# Substitutions in a nanobody against CopC

The target was the copper resistance protein CopC from Mycolicibacterium: MKPLRWMTAATVMTATAVLTPAIASAHDWVVATTPAENSTGPSPTQVSITYNEAVKNPEIWVIGPDHAEWTTGELKGSGASYSVALRPALIPGEYIVHWHNTSADGDEVHSQWSFTVG

The starting nanobody, numbered sequentially along its chain, was: QVQLQESGGGLVQPGGSLRLSCIASGRTSSLKLMGWFRQVPGKERTFVSGIVLITDYTYYVNSVKGRFTISRDRAKNTVYLQMNSLKPEDTAVYYCAATKLRDEDKYWGQGTQVTVSS

Predicted structure:
């Protein structure tokens, strides 16, 4: 297990890069996430992402193992870093964080990451 | 507002196939997810399959994986559920659902009956 998340050493640490996704991912766009990509851990109160550049029109939403949305409240942040709160009492299982933004060049960019509540 | 119209239900023998369609109309530009729920008399609606509209990421309940395929046609604002290898236990009213993720507003169609019987 890696002691630190990839780019933000001050942030809670993350899963190893040894894992290769079966589907192509948007790794070049994302510097850091919390919870860490592919991690298993206690129930977080929010999710966060830091992109490789300032972005426009960011959106984040989280779908849980029950196939319901767990995101609540307003997206917070600016520039390259954003977070959004989660409803309390997360059930155990896999959560998929979906995100979308417009890059500085005007391109629509989207992908997802997952974490597990044990 | 958003209106959803399902079609494609019917009576089919076990092992048969049906394709459900759901056309979304009205103020559809902010929809984030669309999908299908089903309801057996006397029970709550249960999730079947969903698709994230911007990314085409798909979700399935375990009992339909490998048999059902969700897809969409962006130009027609239509989501499809291809239902293969149908079983009597798939008998239900199938509802199209859509959501903007904010406020947890879900829009529902009127439902289409699927009956699997010899």
């Amino acid at each position: 297990m890696k002691p630190l998340r990839w780019m933000t050493a001050a942030t809670v640490m993350t899963a190893t890069a040894v894992l290769t996704p079966a589907i192509a991912s948007a790794h070049d766009w994302v510097v850091a996430t919390t919870p860490a990509e592919n991690s298993t851990g206690p129930s977080p109160t929010q999710v966060s992402i830091t992109y490789n550049e300032a972005v426009k029109n960011p959106e984040i939403w989280v779908i849980g193992p029950d196939h319901a949305e767990w995101t609540t409240g307003e997206l917070k942040g600016s520039g390259a870093s954003y977070s959004v709160a989660l409803r309390p009492a997360l059930i155990p299982g896999e959560y998929i964080v979906h995100w979308h933004n417009t890059s500085a060049d005007g391109d629509e960019v989207h992908s997802q990451w997952s974490f597990t509540v044990g | 507002q958003v209106q959803l119209q399902e079609s494609g239900g019917g009576l089919v023998q076990p092992g048969g196939s049906l394709r459900l369609s759901c056309i979304a109309s009205g103020r559809t530009s902010s929809l984030k997810l669309m999908g299908w729920f089903r309801q057996v008399p006397g029970k709550e609606r249960t999730f079947v399959s969903g698709i994230v509209l911007i990314t085409d990421y798909t979700y399935y309940v375990n009992s339909v994986k490998g048999r059902f395929t969700i897809s969409r046609d962006r130009a027609k604002n239509t989501v499809y559920l291809q239902m293969n290898s149908l079983k009597p236990e798939d008998t239900a009213v199938y509802y199209c659902a859509a959501t903007k993720l904010r406020d947890e507003d879900k829009y529902w169609g009127q439902g289409t009956q699927v009956t699997v019987s010899s």

All structures and binding outcomes here are computed predictions, with no experimental measurements behind them.

## 1. Tyr59Arg

The binder's Tyr59, in CDR2, packed against the target's Ile63, His67, Ile96 and His98 and hydrogen-bonded to His98. Tyr59Arg gave a far worse predicted binder than the incumbent, here the starting design. No reliable pose emerged. A flexible, charged chain was probably a poor replacement for a ring on this partly hydrophobic patch.

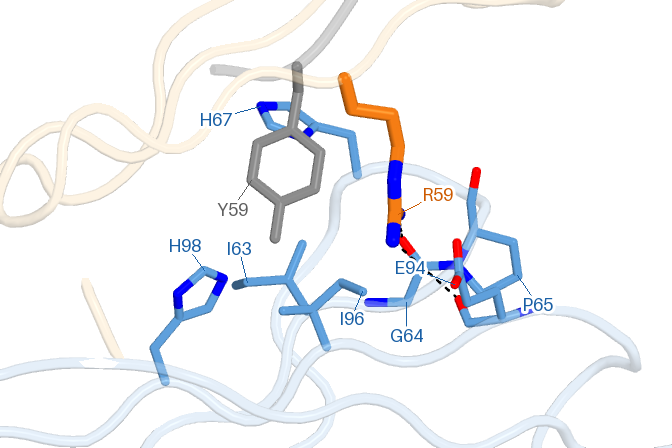
Tyr59Arg near the target's Ile63, His67, Ile96 and His98, with the old side chain gray, the new one orange and target residues blue. These views use one predicted model apiece and draw its polar contacts as dashes; the text follows the consensus of the predictions, so the two can differ.

## 2. Tyr57His

Also in CDR2, Tyr57 lay against the target's Ile96, His98 and Gln112. For the Tyr57His variant, predicted affinity fell far below the incumbent's. The pose shifted and the histidine touched only His98, suggesting that the smaller, more polar ring could not span the same surface.

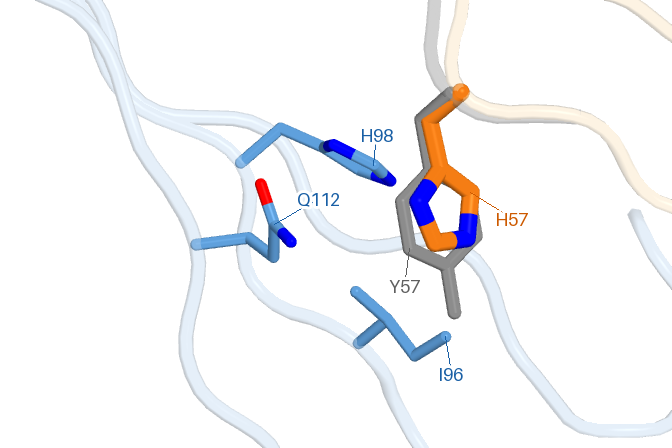
Tyr57His with the target's Ile96, His98 and Gln112.

## 3. Glu104Tyr

Glu104, in CDR3, had no persistent contact with the target. The predicted outcome for Glu104Tyr was a gain, and it became the incumbent. The tyrosine packed against the target's Glu69 and Arg87 and hydrogen-bonded to the Thr71 backbone, while the binder's Val52 picked up the target's His98. Either the new contacts or the removal of a negative charge near Glu69 could have helped.

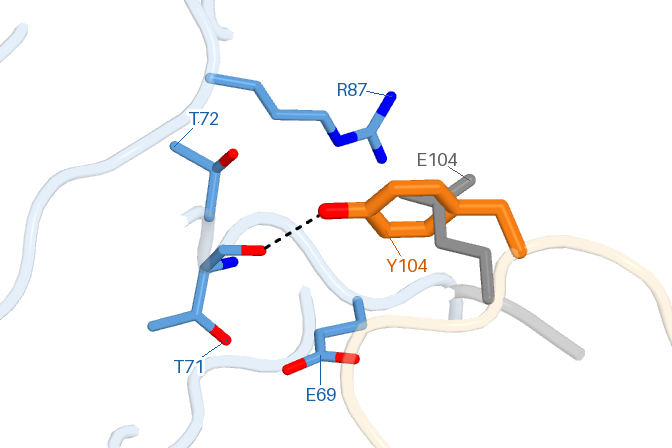
Glu104Tyr with the target's Glu69, Thr71, Thr72 and Arg87.

## 4. Tyr59Leu

Leucine replaced the tyrosine that covered the target's Ile63, His67, Ile96 and His98. Tyr59Leu made a much worse binder than the incumbent in the prediction, and the complex could not be placed with confidence. Hydrophobicity alone seemed insufficient, since leucine lacks both the flat ring and the hydroxyl.

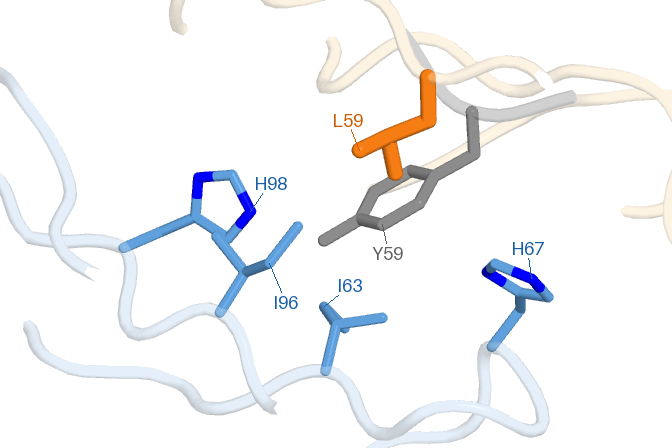
Tyr59Leu with the target's Ile63, His67, Ile96 and His98.

## 5. Thr55Val

Thr55, in CDR2, rested against the target's His110. For Thr55Val, computed affinity dropped steeply relative to the incumbent, with no dependable pose. Valine is nearly threonine's shape but has a methyl in place of the hydroxyl, so polarity probably mattered here, although no hydrogen bond to the target had been seen.

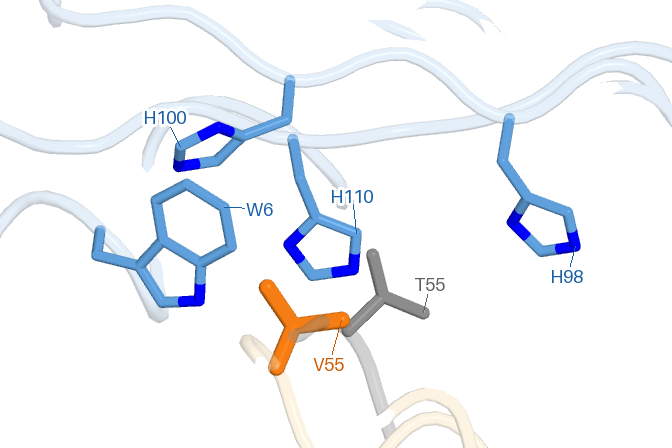
Thr55Val with the target's His98, His100 and His110.

## 6. Tyr59Gln

Glutamine was tried in place of Tyr59, whose packing included a hydrogen-bonded contact with the target's His98. Against the incumbent, the modelled outcome was a large loss. Gln59 touched only Ile96. The binder's Tyr104 exchanged packing on the target's Glu69 for a hydrogen bond to Thr72, and its Arg102 lost the target's Ile60 backbone. An amide apparently could not stand in for the ring and its hydroxyl.

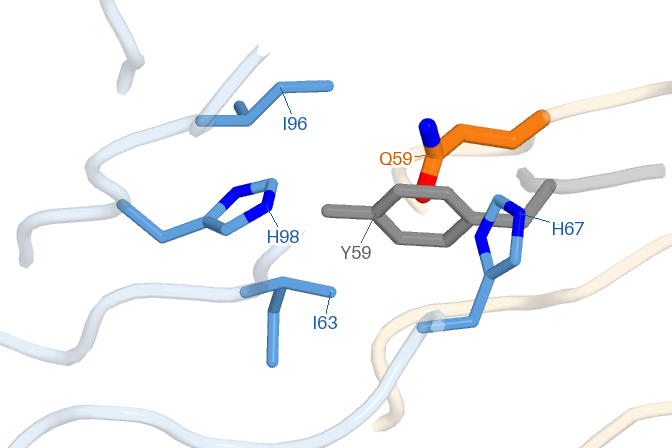
Tyr59Gln with the target's Ile63, His67, Ile96 and His98.

## 7. Thr55Tyr

This substitution put a large ring where Thr55 met the target's His110. Thr55Tyr was predicted to bind far worse than the incumbent. Yet the tyrosine packed against the target's His98, His110 and Ser111, and hydrogen-bonded to His98, Gln112 and the Ser111 backbone. These contacts did not explain the result, though accommodating the bulk may have carried a cost.

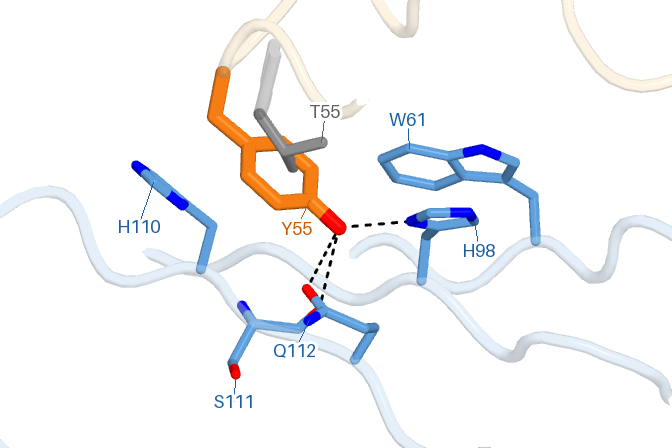
Thr55Tyr with the target's His98, His110, Ser111 and Gln112.

## 8. Thr55Leu

Leucine was next to replace Thr55 beside the target's His110. For this variant, expected affinity fell well short of the incumbent's, and the model found no convincing pose. Taken with valine and tyrosine, this suggested a position intolerant of both lost polarity and added bulk.

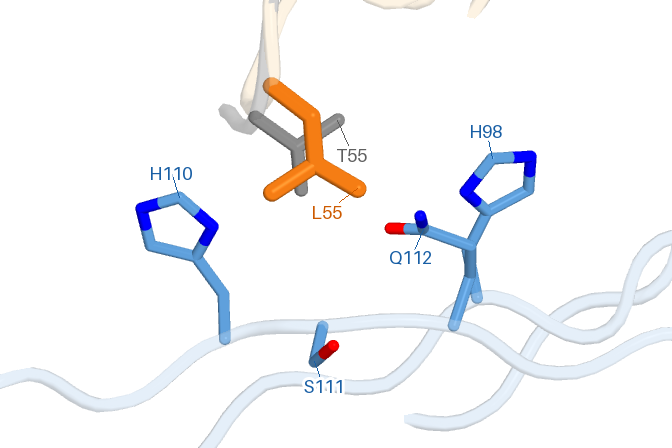
Thr55Leu with the target's His98, His110, Ser111 and Gln112.

## 9. Arg102Leu

Arg102, in CDR3, formed a salt bridge with the target's Glu69, hydrogen-bonded to the Ile60 and Gly73 backbones, and packed against Thr71 and Thr72. Its own backbone also bonded to Glu69. The computed outcome for Arg102Leu was a heavy loss against the incumbent. Only that backbone bond and the Thr72 packing survived, and the binder's Tyr104 lost Glu69. Leucine's inability to supply charge or side-chain hydrogen bonds was the likely cause.

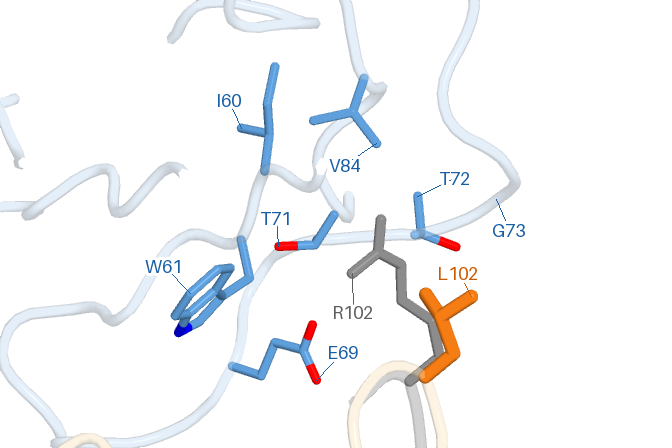
Arg102Leu with the target's Ile60, Glu69, Thr71, Thr72 and Gly73.

## 10. Lys100Ala

Lys100, in CDR3, only grazed the target's Glu69. Lys100Ala yielded a worse predicted binder than the incumbent. Alanine's contact was just as marginal, but the binder's Tyr104 no longer packed against Glu69. Direct contacts explained little; the lysine may have supported the loop or supplied a favorable charge nearby.

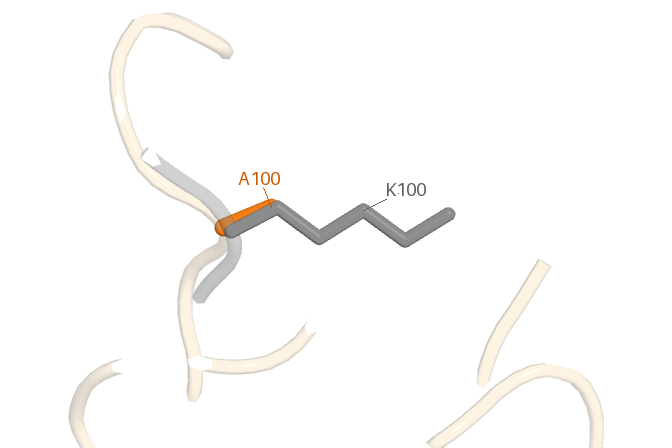
Lys100Ala, with no target residue close enough to be drawn.

## 11. Arg102Gln

Glutamine replaced the arginine that paired with the target's Glu69 and reached the Ile60 and Gly73 backbones. Predicted affinity for Arg102Gln fell relative to the incumbent. Gln102 kept the hydrogen bonds involving Gly73 and Glu69 and packed against Glu69, Thr71 and Thr72, but lost the salt bridge and the Ile60 bond. The pose shifted, and the binder's Val52 left the target's His98. A neutral hydrogen-bond donor seemed to do only part of arginine's job.

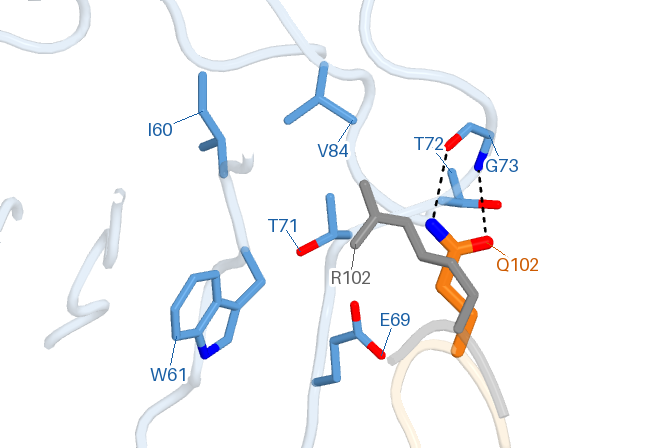
Arg102Gln with the target's Ile60, Glu69, Thr71, Thr72 and Gly73.

## 12. Tyr59Arg

Tyr59Arg was tried again, now alongside Tyr104, removing the ring from the target's Ile63, His67, Ile96 and His98. Compared with the incumbent, the predicted outcome was a loss. Arg59 hydrogen-bonded to the target's backbone at Ile63, Gly64 and Glu94. The binder's Met34 gained a backbone bond to the target's His67, while its Ile54 lost the target's His100. The new polar contacts apparently did not repay the lost packing.

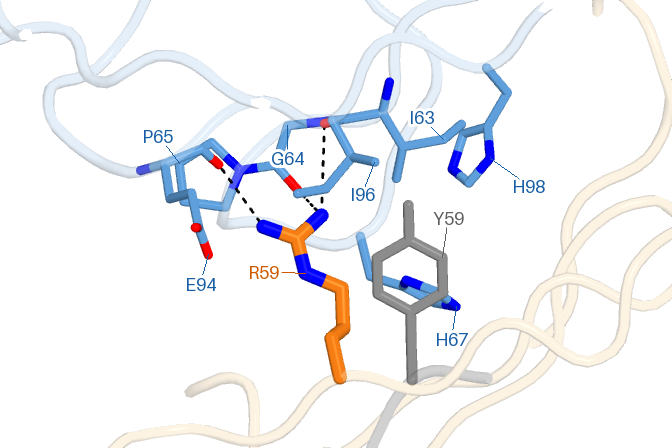
Tyr59Arg with the target's Ile63, Gly64, His67, Glu94, Ile96 and His98.

## 13. Thr55Ser

Serine trimmed a methyl from Thr55, the residue against the target's His110. Thr55Ser gave a better predicted binder and became the incumbent, retaining Tyr104. Ser55 still packed against His110, and a small side chain with a hydroxyl fitted everything seen at this position. The contacts did not account for the gain, however, as the binder's Tyr104 lost its hold on the target's Glu69, Thr71 and Arg87.

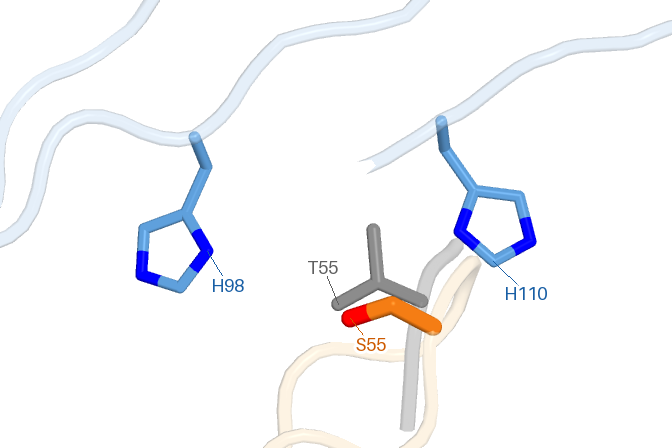
Thr55Ser with the target's His98 and His110.

## 14. Tyr57Asn

Asparagine replaced Tyr57, which lay across the target's Ile96, His98 and Gln112. For this variant, modelled affinity sank far below the incumbent's, and the pose was uncertain. As with histidine, a shorter polar side chain probably covered too little of these strands.

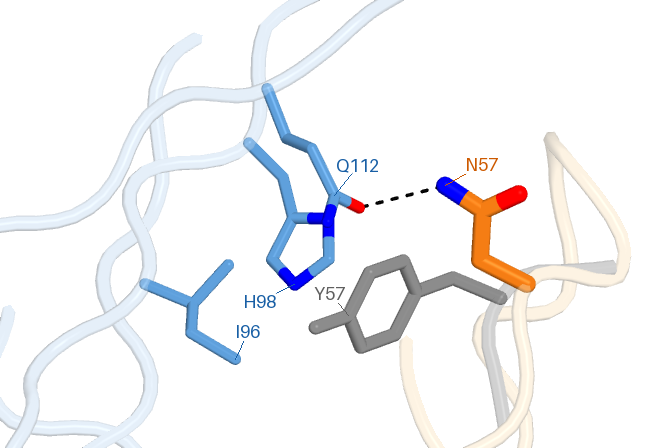
Tyr57Asn with the target's Ile96, His98 and Gln112.

## 15. Tyr59Phe

Phenylalanine preserved the ring of Tyr59 but removed the hydroxyl that bonded to the target's His98. The predicted outcome against the incumbent was a large loss, with no trustworthy pose. This implicated the hydroxyl directly. Since arginine, leucine and glutamine had also fared poorly, the site seemed to need ring and hydroxyl together.

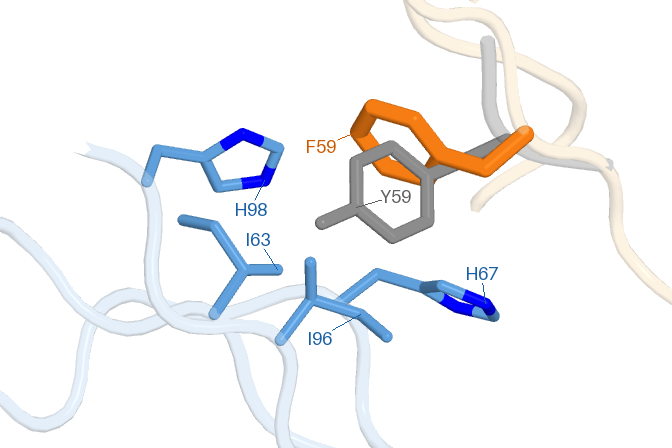
Tyr59Phe, laid onto the earlier design's pose, with the target's Ile63, His67, Ile96 and His98.

## 16. Tyr104Pro

In the incumbent, Tyr104 no longer had a stable target contact. Tyr104Pro produced a better predicted binder and was carried forward with Ser55. Pro104 packed against the target's Arg87, and the binder's Leu33 and Thr99 gained the target's Ile63 and Glu69, respectively. The binder's Lys32 traded its salt bridge with the target's Glu59 for packing on Trp61, and its Arg102 switched salt-bridge partners from Glu69 to Glu59. Proline may have stiffened CDR3 in a shape that seated better.

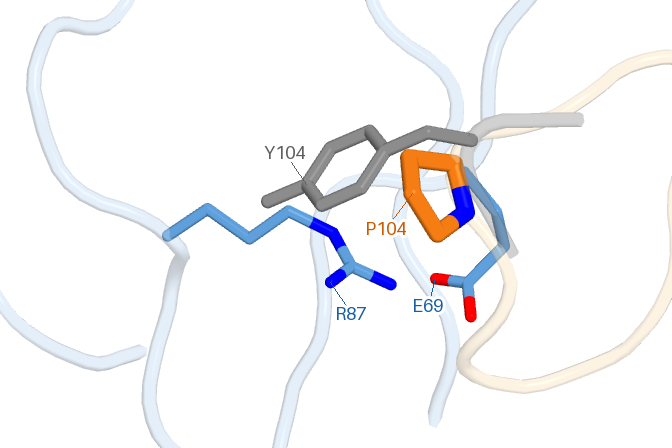
Tyr104Pro, with the old binder laid onto the new pose, beside the target's Glu69 and Arg87.

## 17. Lys106Tyr

Lys106, in CDR3, hydrogen-bonded to the target's Asp66 backbone and packed against Ala68. For Lys106Tyr, computed affinity fell relative to the incumbent. Tyr106 made no lasting contact. The binder's Lys32 regained the target's Glu59 and its Leu101 gained Glu69, but its Lys32, Leu33 and Val52 lost Trp61, Ile63 and His98, respectively. A flexible amine probably suited this acidic target loop better than a ring.

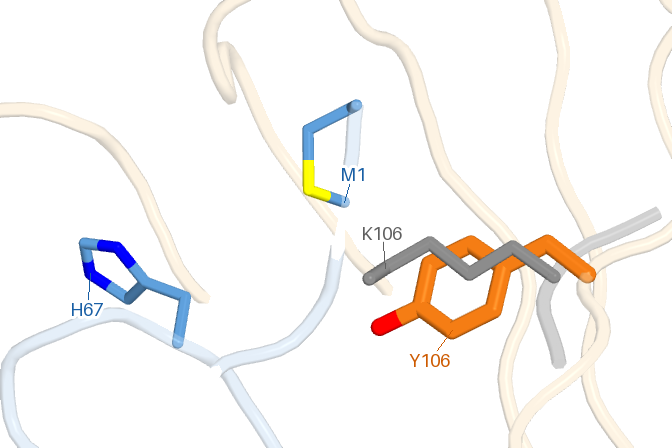
Lys106Tyr, with the old binder laid onto the new pose, beside the target's Met1 and His67.

## 18. Arg102His

Arg102 now paired with the target's Glu59, hydrogen-bonded to Thr71 and the Ile60 and Gly73 backbones, and packed against Thr71 and Thr72. Its own backbone bonded to Glu69 and Arg87. The expected outcome for Arg102His was a severe loss against the incumbent. His102 held no consistent contact, and the binder's Leu33, Thr99 and Pro104 lost the target's Ile63, Glu69 and Arg87, respectively. Like leucine and glutamine, histidine presumably lacked the necessary reach and dependable charge.

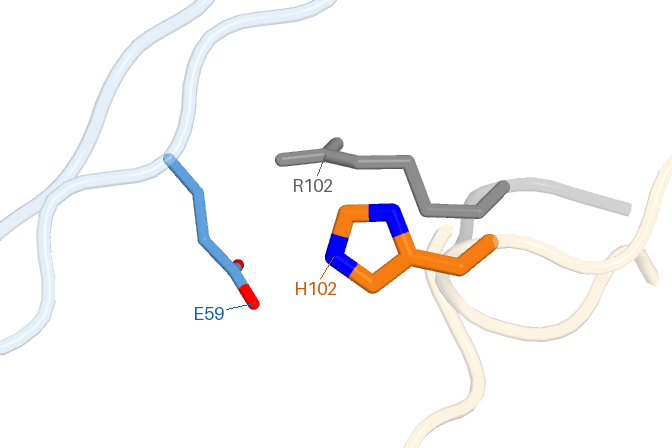
Arg102His, with the old binder laid onto the new pose, beside the target's Glu59.

## The final design and what CopC favors

The best design came from trial 16 and differed from the start by Thr55Ser+Glu104Pro. It was predicted to bind far better than the starting nanobody, with a confidently modelled interface.

Its sequence was: QVQLQESGGGLVQPGGSLRLSCIASGRTSSLKLMGWFRQVPGKERTFVSGIVLISDYTYYVNSVKGRFTISRDRAKNTVYLQMNSLKPEDTAVYYCAATKLRDPDKYWGQGTQVTVSS

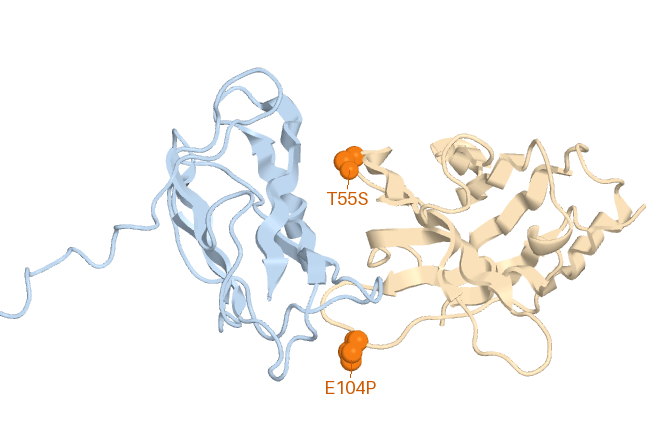
The final complex, with the target pale blue, the binder pale orange and the side chains that differ from the start as orange spheres.

In CDR2, the predictions favored tyrosine at 59, covering the target's Ile63, His67, Ile96 and His98 and bonding to His98, and tyrosine at 57, against His98 and Gln112. Position 55 did best with a small hydroxyl-bearing residue beside the target's His110. The binder's Val52, Ile54 and Leu101 supplied hydrophobic packing on the target's Trp61, though none was varied.

In CDR3, they favored arginine at 102, reaching a target glutamate and nearby backbone, proline at 104 against the target's Arg87, and lysines at 100 and 106.

They argued against replacing either CDR2 tyrosine, even with phenylalanine at 59, against bulky or purely hydrophobic residues at 55, and against removing the positive charges at 100, 102 and 106. Added contacts alone were a poor guide to predicted binding, as Thr55Tyr showed.